# Fitting a minibinder to a DUF3237 domain-containing protein

The binder covers a surface of strands and loops on its target, a DUF3237 domain-containing protein, where hydrophobic side chains lie among charged ones and exposed backbone. The 73-residue minibinder meets this surface mainly through its second helix and first strand.

Target sequence: MNFEEILTVNVKIQSAIDLKNNNGDSVVMISFTGDVKSKYFEGQVLPGGIDTQIIGKSGDRHTLSARYMLEGKDYTGETCKMFIENNGDMNKNLQGVLFRTYPKIITDSKALDFMNHDILVGEGFPAEDGVKIVIYRAI

Starting binder: GRIVRFEVPLPKKSGSTKTLDVDIDDGDEPDPEEEKAVTKELFNFFRANGKMSDKTAQILARQVYLILKSRLQ

Here is the predicted structure of the unmutated complex.
Amino acid sequence: MNFEEILTVNVKIQSAIDLKNNNGDSVVMISFTGDVKSKYFEGQVLPGGIDTQIIGKSGDRHTLSARYMLEGKDYTGETCKMFIENNGDMNKNLQGVLFRTYPKIITDSKALDFMNHDILVGEGFPAEDGVKIVIYRAI
Amino acid sequence: GRIVRFEVPLPKKSGSTKTLDVDIDDGDEPDPEEEKAVTKELFNFFRANGKMSDKTAQILARQVYLILKSRLQ
């Protein structure tokens, strides 16, 4: 199976609020801003995006679910919006990435309609200037 | 504990990967002193090798500790 890189989300973390729970699961909610650069779409992360992470008491589970809206232009020059729900399980033996995710994208762009339907995978990386999320489509 | 290597790929122009080795126990109980110590090491690592604010580096450092700890479970 081959993958094509379709989006790179450059994330700037704003804040984190947590519930540290010694009796069960803990929660971290992270707010962020950022921008997106790719051959398909360029834009900005709109206010209100949140990454919610749930962490088991022993570290046996560590999941993330981020929901956010992008606004920008597709490669044809048309203004569009893109909603991303990015879900992943960090409790995996992964090398070279912080996490792997299974994003869902909803966009009103006609040129980017494949993002509404294709199988997508995301990977998160630490980067010199913050956090980078690369989204690929299966081809 | 175990020595866990954390790597950060740098922008292409720098041409190198930065690494940090941290000592994390593979036990299944919360360890607040370990979290504090390893988060501090990761924070210093991000501040020395990244262009992050203190706030961003602190949040990311704790998140990376939690990720690395979970992978030992």

Every structure and binding outcome here is a computed prediction, with no laboratory measurement behind it. Each variant is made from the parent sequence, the best design up to that point, and replaces it only by coming out ahead. Residues belong to the binder unless marked as the target's.

## Variant 1: Ile59Trp

Problem: Ile59, in the second helix, rests against target Ile13, Ser15 and Ala16. What happens with a much larger hydrophobic side chain?

Solution: The variant comes out far behind in the prediction, with no reliable placement on the target. Tryptophan is probably too bulky for this spot.

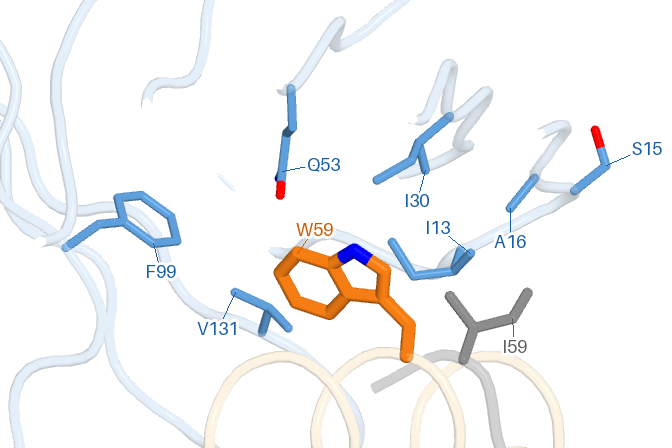
Ile59Trp, with the old side chain gray, the new one orange, and target residues including Ile13, Ser15 and Ala16 blue. The close-ups each come from a single predicted structure, whose polar contacts are dashed; the discussion ignores those that don't recur across predictions.

## Variant 2: Pro30Glu and Arg71Gln

Problem: Loop residue Pro30 grazes target Lys57, while Arg71, in the second helix, hydrogen-bonds to the backbone of target Lys92, Leu94, Val97 and Leu98. How does a more negative binder fare?

Solution: The modelled interaction gets stronger, and both mutations enter the parent sequence. Gln71 lies against target Asn91 and Lys92, keeping the latter's backbone bond, while Glu30 makes only glancing contacts. Nearby target lysines may favor the charge shift, though neither mutation can be credited alone.

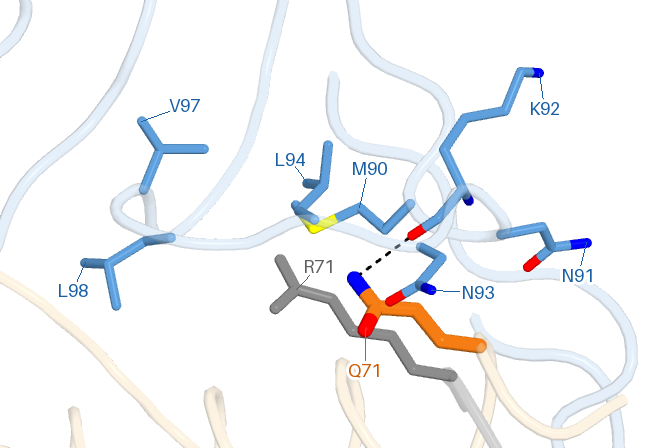
Arg71Gln beside target Asn91, Lys92 and Leu98.

## Variant 3: Val8Leu and Met52Glu

Problem: First-strand Val8 touches target Val97 and Pro126, and loop residue Met52 meets the same proline. What follows from enlarging one and charging the other?

Solution: Predicted binding is much weaker. Leu8 retains only target Pro126, and Glu52 bonds to the backbone of target Ala127 and Gly130. A carboxylate may be unwelcome so near target Glu128 and Asp129.

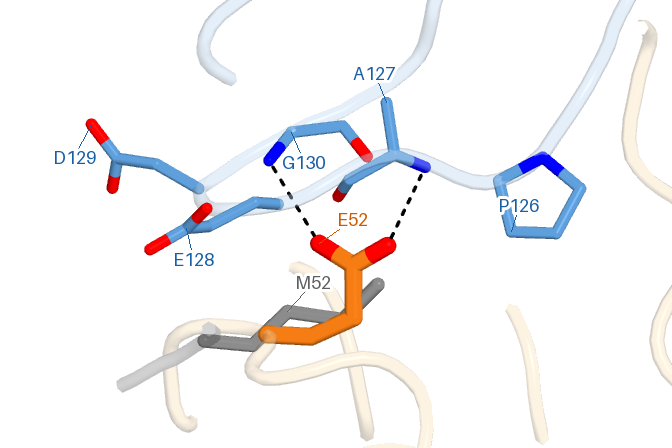
Met52Glu beside target Pro126 through Gly130.

## Variant 4: Lys55Arg

Problem: Lys55, in the second helix, hydrogen-bonds to the backbone of target Gln14. Does the kind of positive side chain matter?

Solution: It does: the variant is predicted to bind more weakly. Arg55 keeps the bond and also touches target Ser15, so the contacts do not explain the decline.

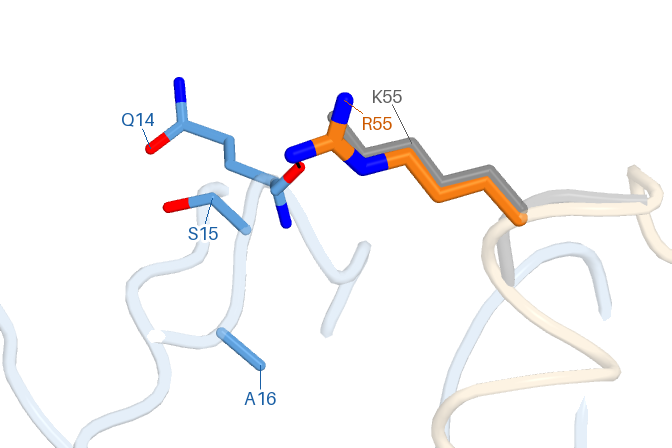
Lys55Arg beside target Gln14, Ser15 and Ala16.

## Variant 5: Glu30Asp and Ser70Thr

Problem: Glu30 skims target Asn21, Asn22 and Lys57, and Ser70, in the second helix, bonds to the backbone of target Met90. What do two conservative mutations do?

Solution: The prediction is essentially unchanged, and the parent sequence stays. Thr70 bonds instead to the backbone of target Gly59 and touches target Arg61, His62 and Asn91, while Asp30 remains peripheral. Similar chemistry plausibly makes for an even trade.

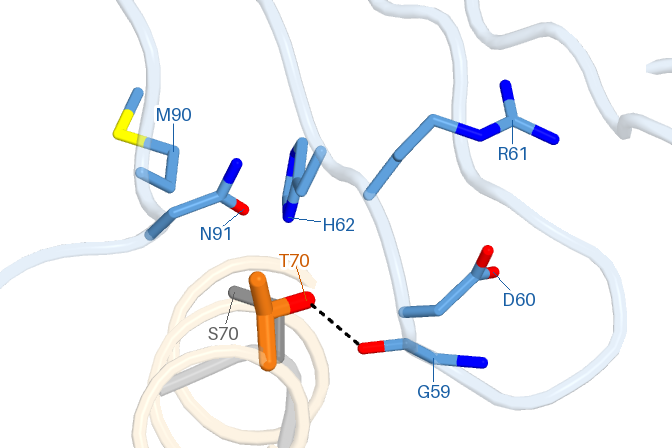
Ser70Thr beside target Gly59, His62 and Met90.

## Variant 6: Glu30Lys and Ser70Arg

Problem: Again Glu30 sits near target Lys57 and Ser70 bonds to target Met90. What if both become positive?

Solution: The modelled interaction gets weaker. The binder shifts, with Lys30 bonding to the backbone of target Lys57, and Arg70 to that of target Asp60 and Met90. Arg70 also approaches target Lys92, and repulsion may outweigh the added bonds.

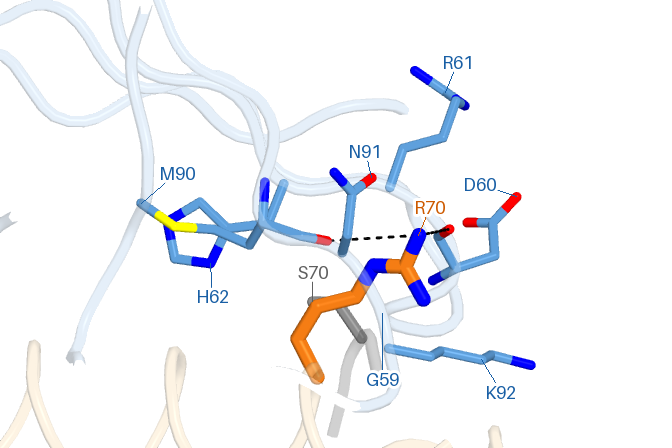
Ser70Arg beside target Asp60, Met90 and Lys92.

## Variant 7: Phe6Gln

Problem: Phe6, in the first strand, leans on target Leu98. How does a polar amide compare with the ring?

Solution: It falls far behind in the prediction, and no dependable complex emerges. The ring may support the binder's own fold, so the cause need not be its target contact.

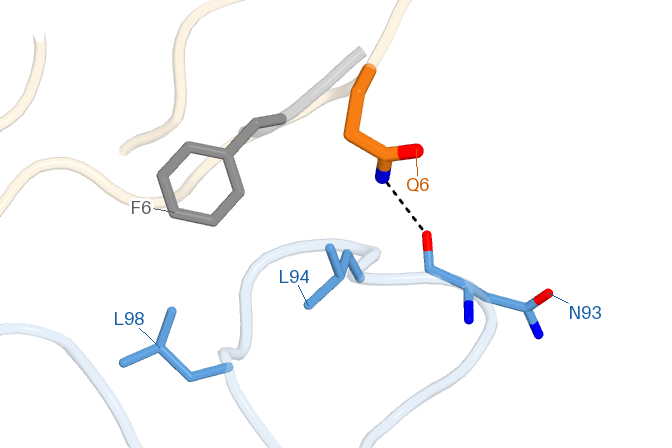
Phe6Gln beside target Asn93, Leu94 and Leu98.

## Variant 8: Val4Arg

Problem: Val4, in the first strand, has no consistent contact with the target. Does arginine here change anything?

Solution: The variant is predicted to bind much more tightly and becomes the parent sequence. Arg4 has no consistent partner either, but the strand's contacts move: Leu10 gains target Ala127, Lys12 forms a salt bridge with target Glu128, and Phe6, Val8 and Pro9 each lose a contact. The benefit appears indirect, perhaps through how the strand settles.

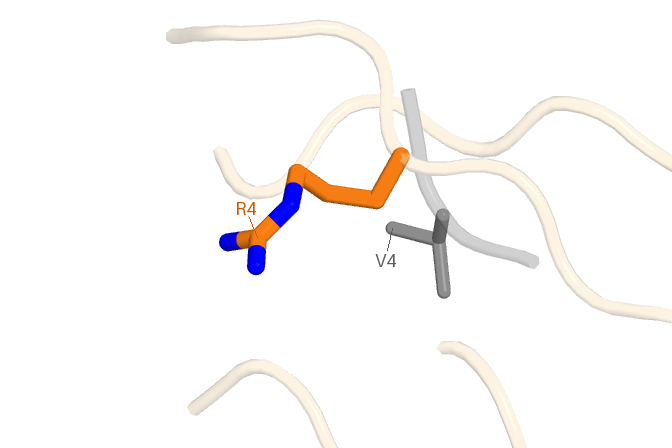
Val4Arg, with no target residue near enough to draw.

## Variant 9: Lys55Asn and Gln73Met

Problem: Lys55 rests on target Ser15, and the terminal Gln73 on target Gly59 and Asp60. What comes of a shorter, neutral residue at 55 and a hydrophobic tail?

Solution: The modelled interaction gets far weaker. Asn55 bonds to the backbone of target Gln14, Met73 keeps only target Gly59, and Lys12 loses its salt bridge. Either mutation could be responsible.

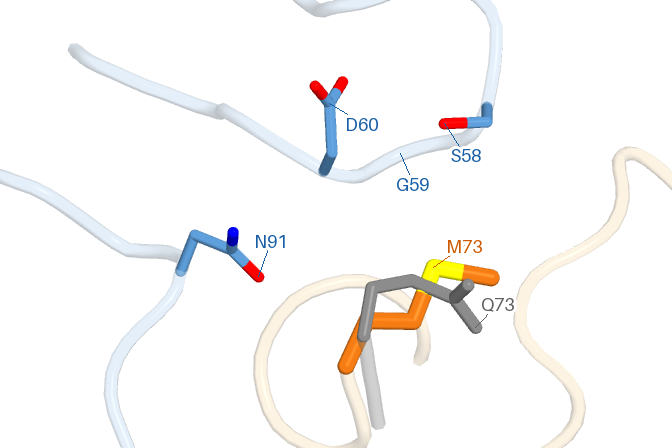
Gln73Met beside target Ser58, Gly59 and Asp60.

## Variant 10: Glu30Pro and Gln71Arg

Problem: Glu30 now forms a salt bridge with target Lys20, while Gln71 touches target Lys92 and bonds to the backbone of target Leu98. How do the original residues perform in this setting?

Solution: They come out behind in the prediction. Pro30 meets target Lys57, and Arg71 bonds to the backbone of target Val97 and Leu98. Losing the salt bridge may contribute, and the result agrees with variant 2.

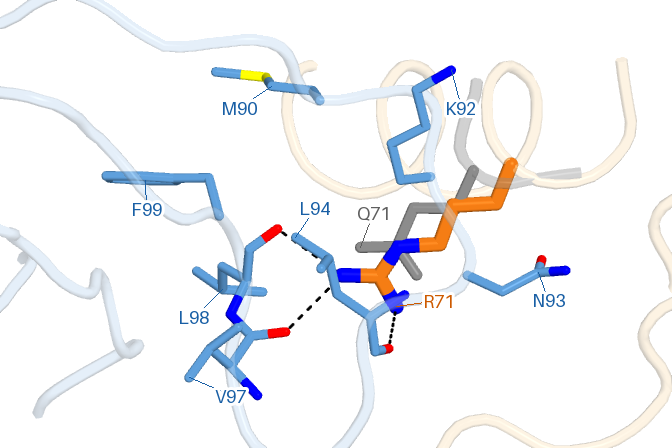
Gln71Arg beside target Lys92, Val97 and Leu98.

## Variant 11: Glu30Arg and Ile59Val

Problem: Glu30 pairs with target Lys20, and Ile59 covers target Ile13, Ser15 and Ala16. What if the charge is reversed and the isoleucine trimmed?

Solution: Much weaker binding is predicted. Arg30 gives up the salt bridge, Val59 no longer reaches target Ser15, and Arg62 sits near the like charge of target Lys20. Poorer electrostatics and looser packing may both count.

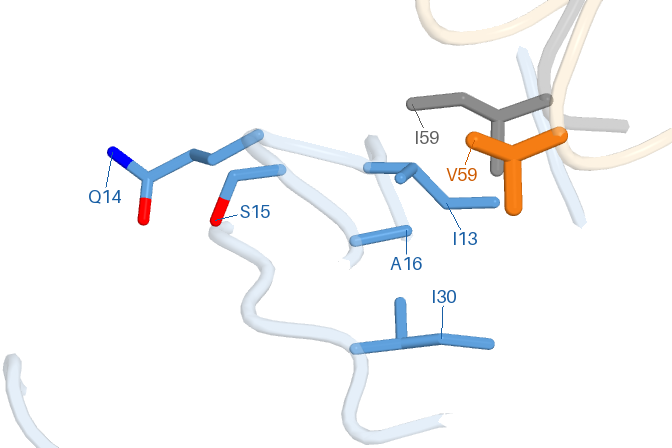
Ile59Val beside target Ile13, Ser15 and Ala16.

## Variant 12: Pro11Val and Lys13Arg

Problem: First-strand Pro11 brushes target Pro126 and Glu128, and the backbone of Lys13, in the following loop, bonds to that glutamate. What do valine and arginine do here?

Solution: The modelled interaction gets stronger, and this becomes the parent sequence. Val11 touches target Phe125 and forms backbone-to-backbone hydrogen bonds with target Pro126 and Glu128. Arg13 adds a salt bridge to target Asp129, while Lys51 takes over Lys12's bridge. Valine has the backbone NH that proline lacks, which probably helps strand pairing, though its effect is not isolated.

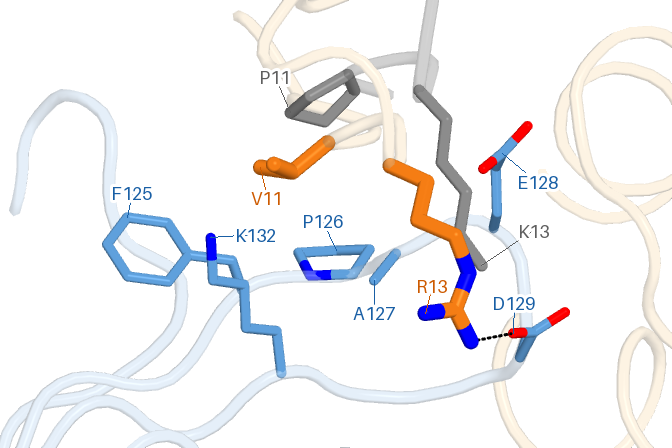
Pro11Val and Lys13Arg beside target Phe125, Pro126, Glu128 and Asp129.

## Variant 13: Lys55Gln and Leu66Thr

Problem: In the second helix, Lys55 contacts target Gln14 and Ser15, and Leu66 just reaches target Ile55 and His62. How do two neutral, polar replacements fare?

Solution: They finish about level in the prediction and are not kept. Gln55 preserves the backbone bond to target Gln14, and Thr66 rests on target His62. Arg62 loses its salt bridge to target Asp18 while Arg13 gains one to target Asp35, changes that may cancel.

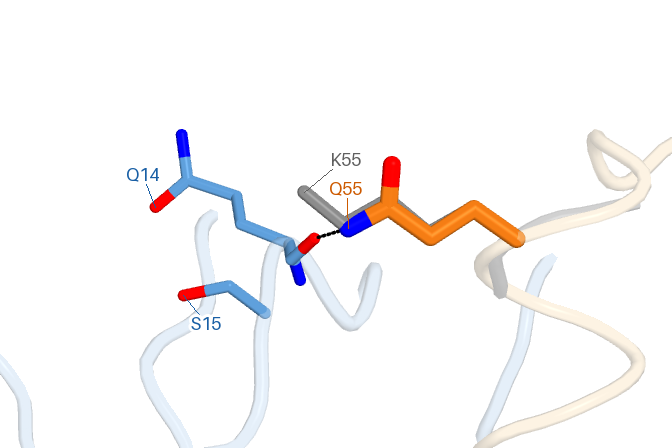
Lys55Gln beside target Gln14 and Ser15.

## Variant 14: Phe46Trp and Leu60Lys

Problem: Phe46, in the first helix, contacts target Pro126, and Leu60, in the second, meets target Ile13 and Gly130. What is the effect of a larger ring and a new charge?

Solution: The variant drops far behind in the prediction, its position on the target uncertain. Burying lysine in a hydrophobic spot is probably costly, and tryptophan may add crowding.

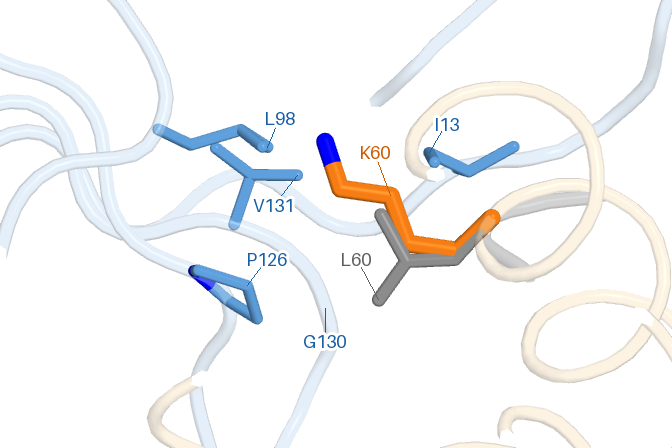
Leu60Lys, laid onto the parent's pose, beside target Ile13, Gly130 and Val131.

## Variant 15: Lys12Arg and Gln73Asp

Problem: First-strand Lys12 lies against target Glu128, and Gln73 against target Gly59 and Asp60. What do a different base and an acidic tail bring?

Solution: The design is predicted to bind more weakly. Arg12 hardly reaches target Glu128, and Asp73 holds no lasting contact, possibly because target Asp60 repels it.

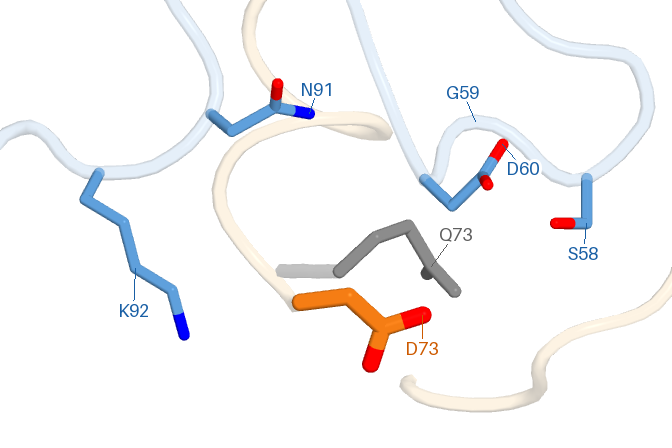
Gln73Asp beside target Gly59 and Asp60.

## Variant 16: Val8Ala and Lys12Trp

Problem: Val8 lightly contacts target Pro126, and Lys12 rests on target Glu128. What happens when one shrinks and the other turns aromatic?

Solution: The modelled interaction weakens sharply. Ala8 has no stable contact, while Trp12 covers target Ala127 and Glu128. Val11 loses target Phe125 and its backbone bond to target Pro126, suggesting disturbed strand pairing.

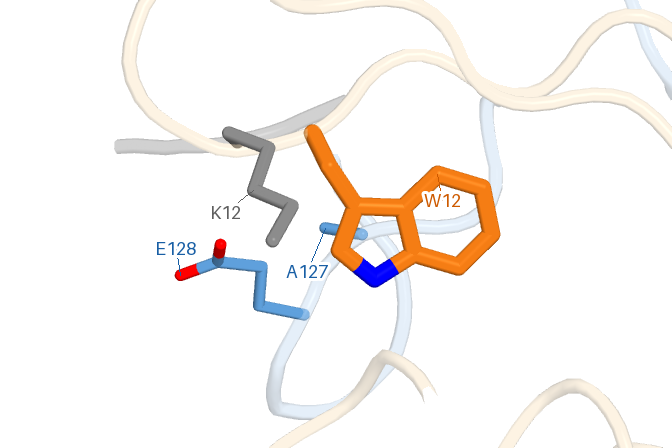
Lys12Trp beside target Ala127 and Glu128.

## Variant 17: Ile67Met and Gln71Glu

Problem: Ile67, in the second helix, sits against target Met90 and Leu98, and Gln71 bonds to that leucine's backbone. How do a more flexible side chain and an acid compare?

Solution: They come out far behind in the prediction. Met67 keeps both partners, but Glu71 moves to target Asn93 and Leu94 without the bond. Glutamate lacks glutamine's side-chain hydrogen-bond donor, which may explain part of the loss.

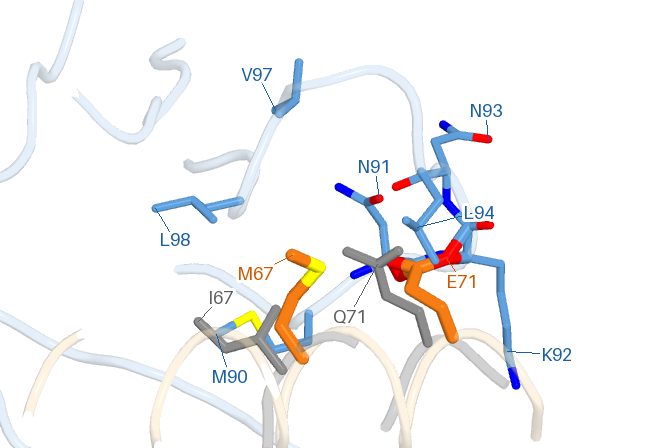
Gln71Glu and Ile67Met beside target Met90, Asn93, Leu94 and Leu98.

## Variant 18: Arg4Met and Val11Ile

Problem: Arg4 grazes target Asn93, while Val11 touches target Phe125 and pairs with the adjoining backbone. What follows from removing one charge and enlarging the valine?

Solution: Predicted binding becomes far weaker, with no trustworthy arrangement of the complex. The indirect benefit of Arg4 may be lost, or isoleucine may crowd the paired strands.

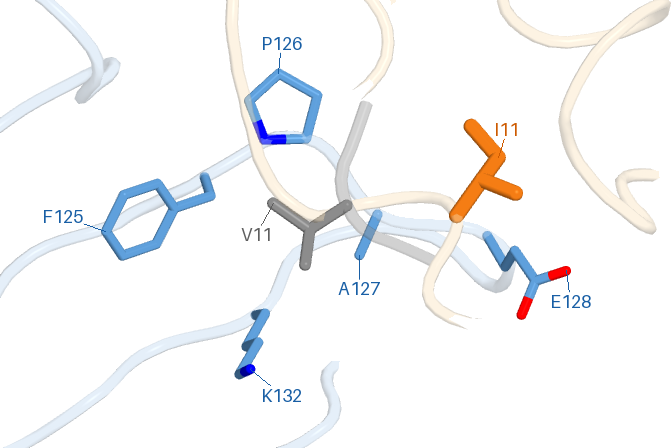
Val11Ile, laid onto the parent's pose, beside target Phe125, Pro126 and Glu128.

## What this target wants from a binder

The best design is variant 12, far ahead of the start in the prediction and with a confidently modelled interface. It carries Val4Arg, Pro11Val, Lys13Arg, Pro30Glu and Arg71Gln.

Final binder: GRIRRFEVPLVKRSGSTKTLDVDIDDGDEEDPEEEKAVTKELFNFFRANGKMSDKTAQILARQVYLILKSQLQ

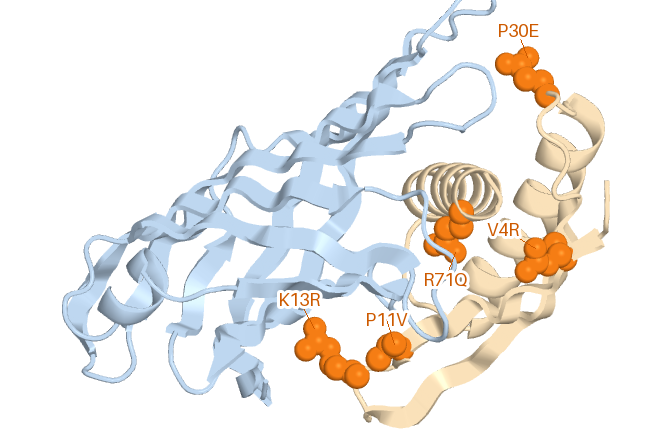
The whole final complex, with the target pale blue, the binder pale orange, and side chains that differ from the start as orange spheres.

The predictions favor a strand that pairs with the backbone of target Pro126 and Glu128, as it does through Val11, with positive Arg13 and Lys51 meeting target Asp129 and Glu128. They also favor Arg4, although it has little direct contact.

Along the second helix, the favored design uses medium-sized hydrophobic residues: Ile59 and Leu60 at target Ile13, and Val64 and Ile67 at target Leu98. Polar residues surround them, with Lys55, Thr56, Ser70 and Gln71 bonding to target backbone, Arg62 pairing with target Asp18, and loop residue Glu30 with target Lys20.

Single mutations argue against tryptophan at 59, glutamine at 6 and arginine at 55. Less certainly, since the mutations come in pairs, the predictions favor avoiding positive charge at 30, 60 and 70, acids at 52, 71 and 73, and changes that loosen the strand pairing.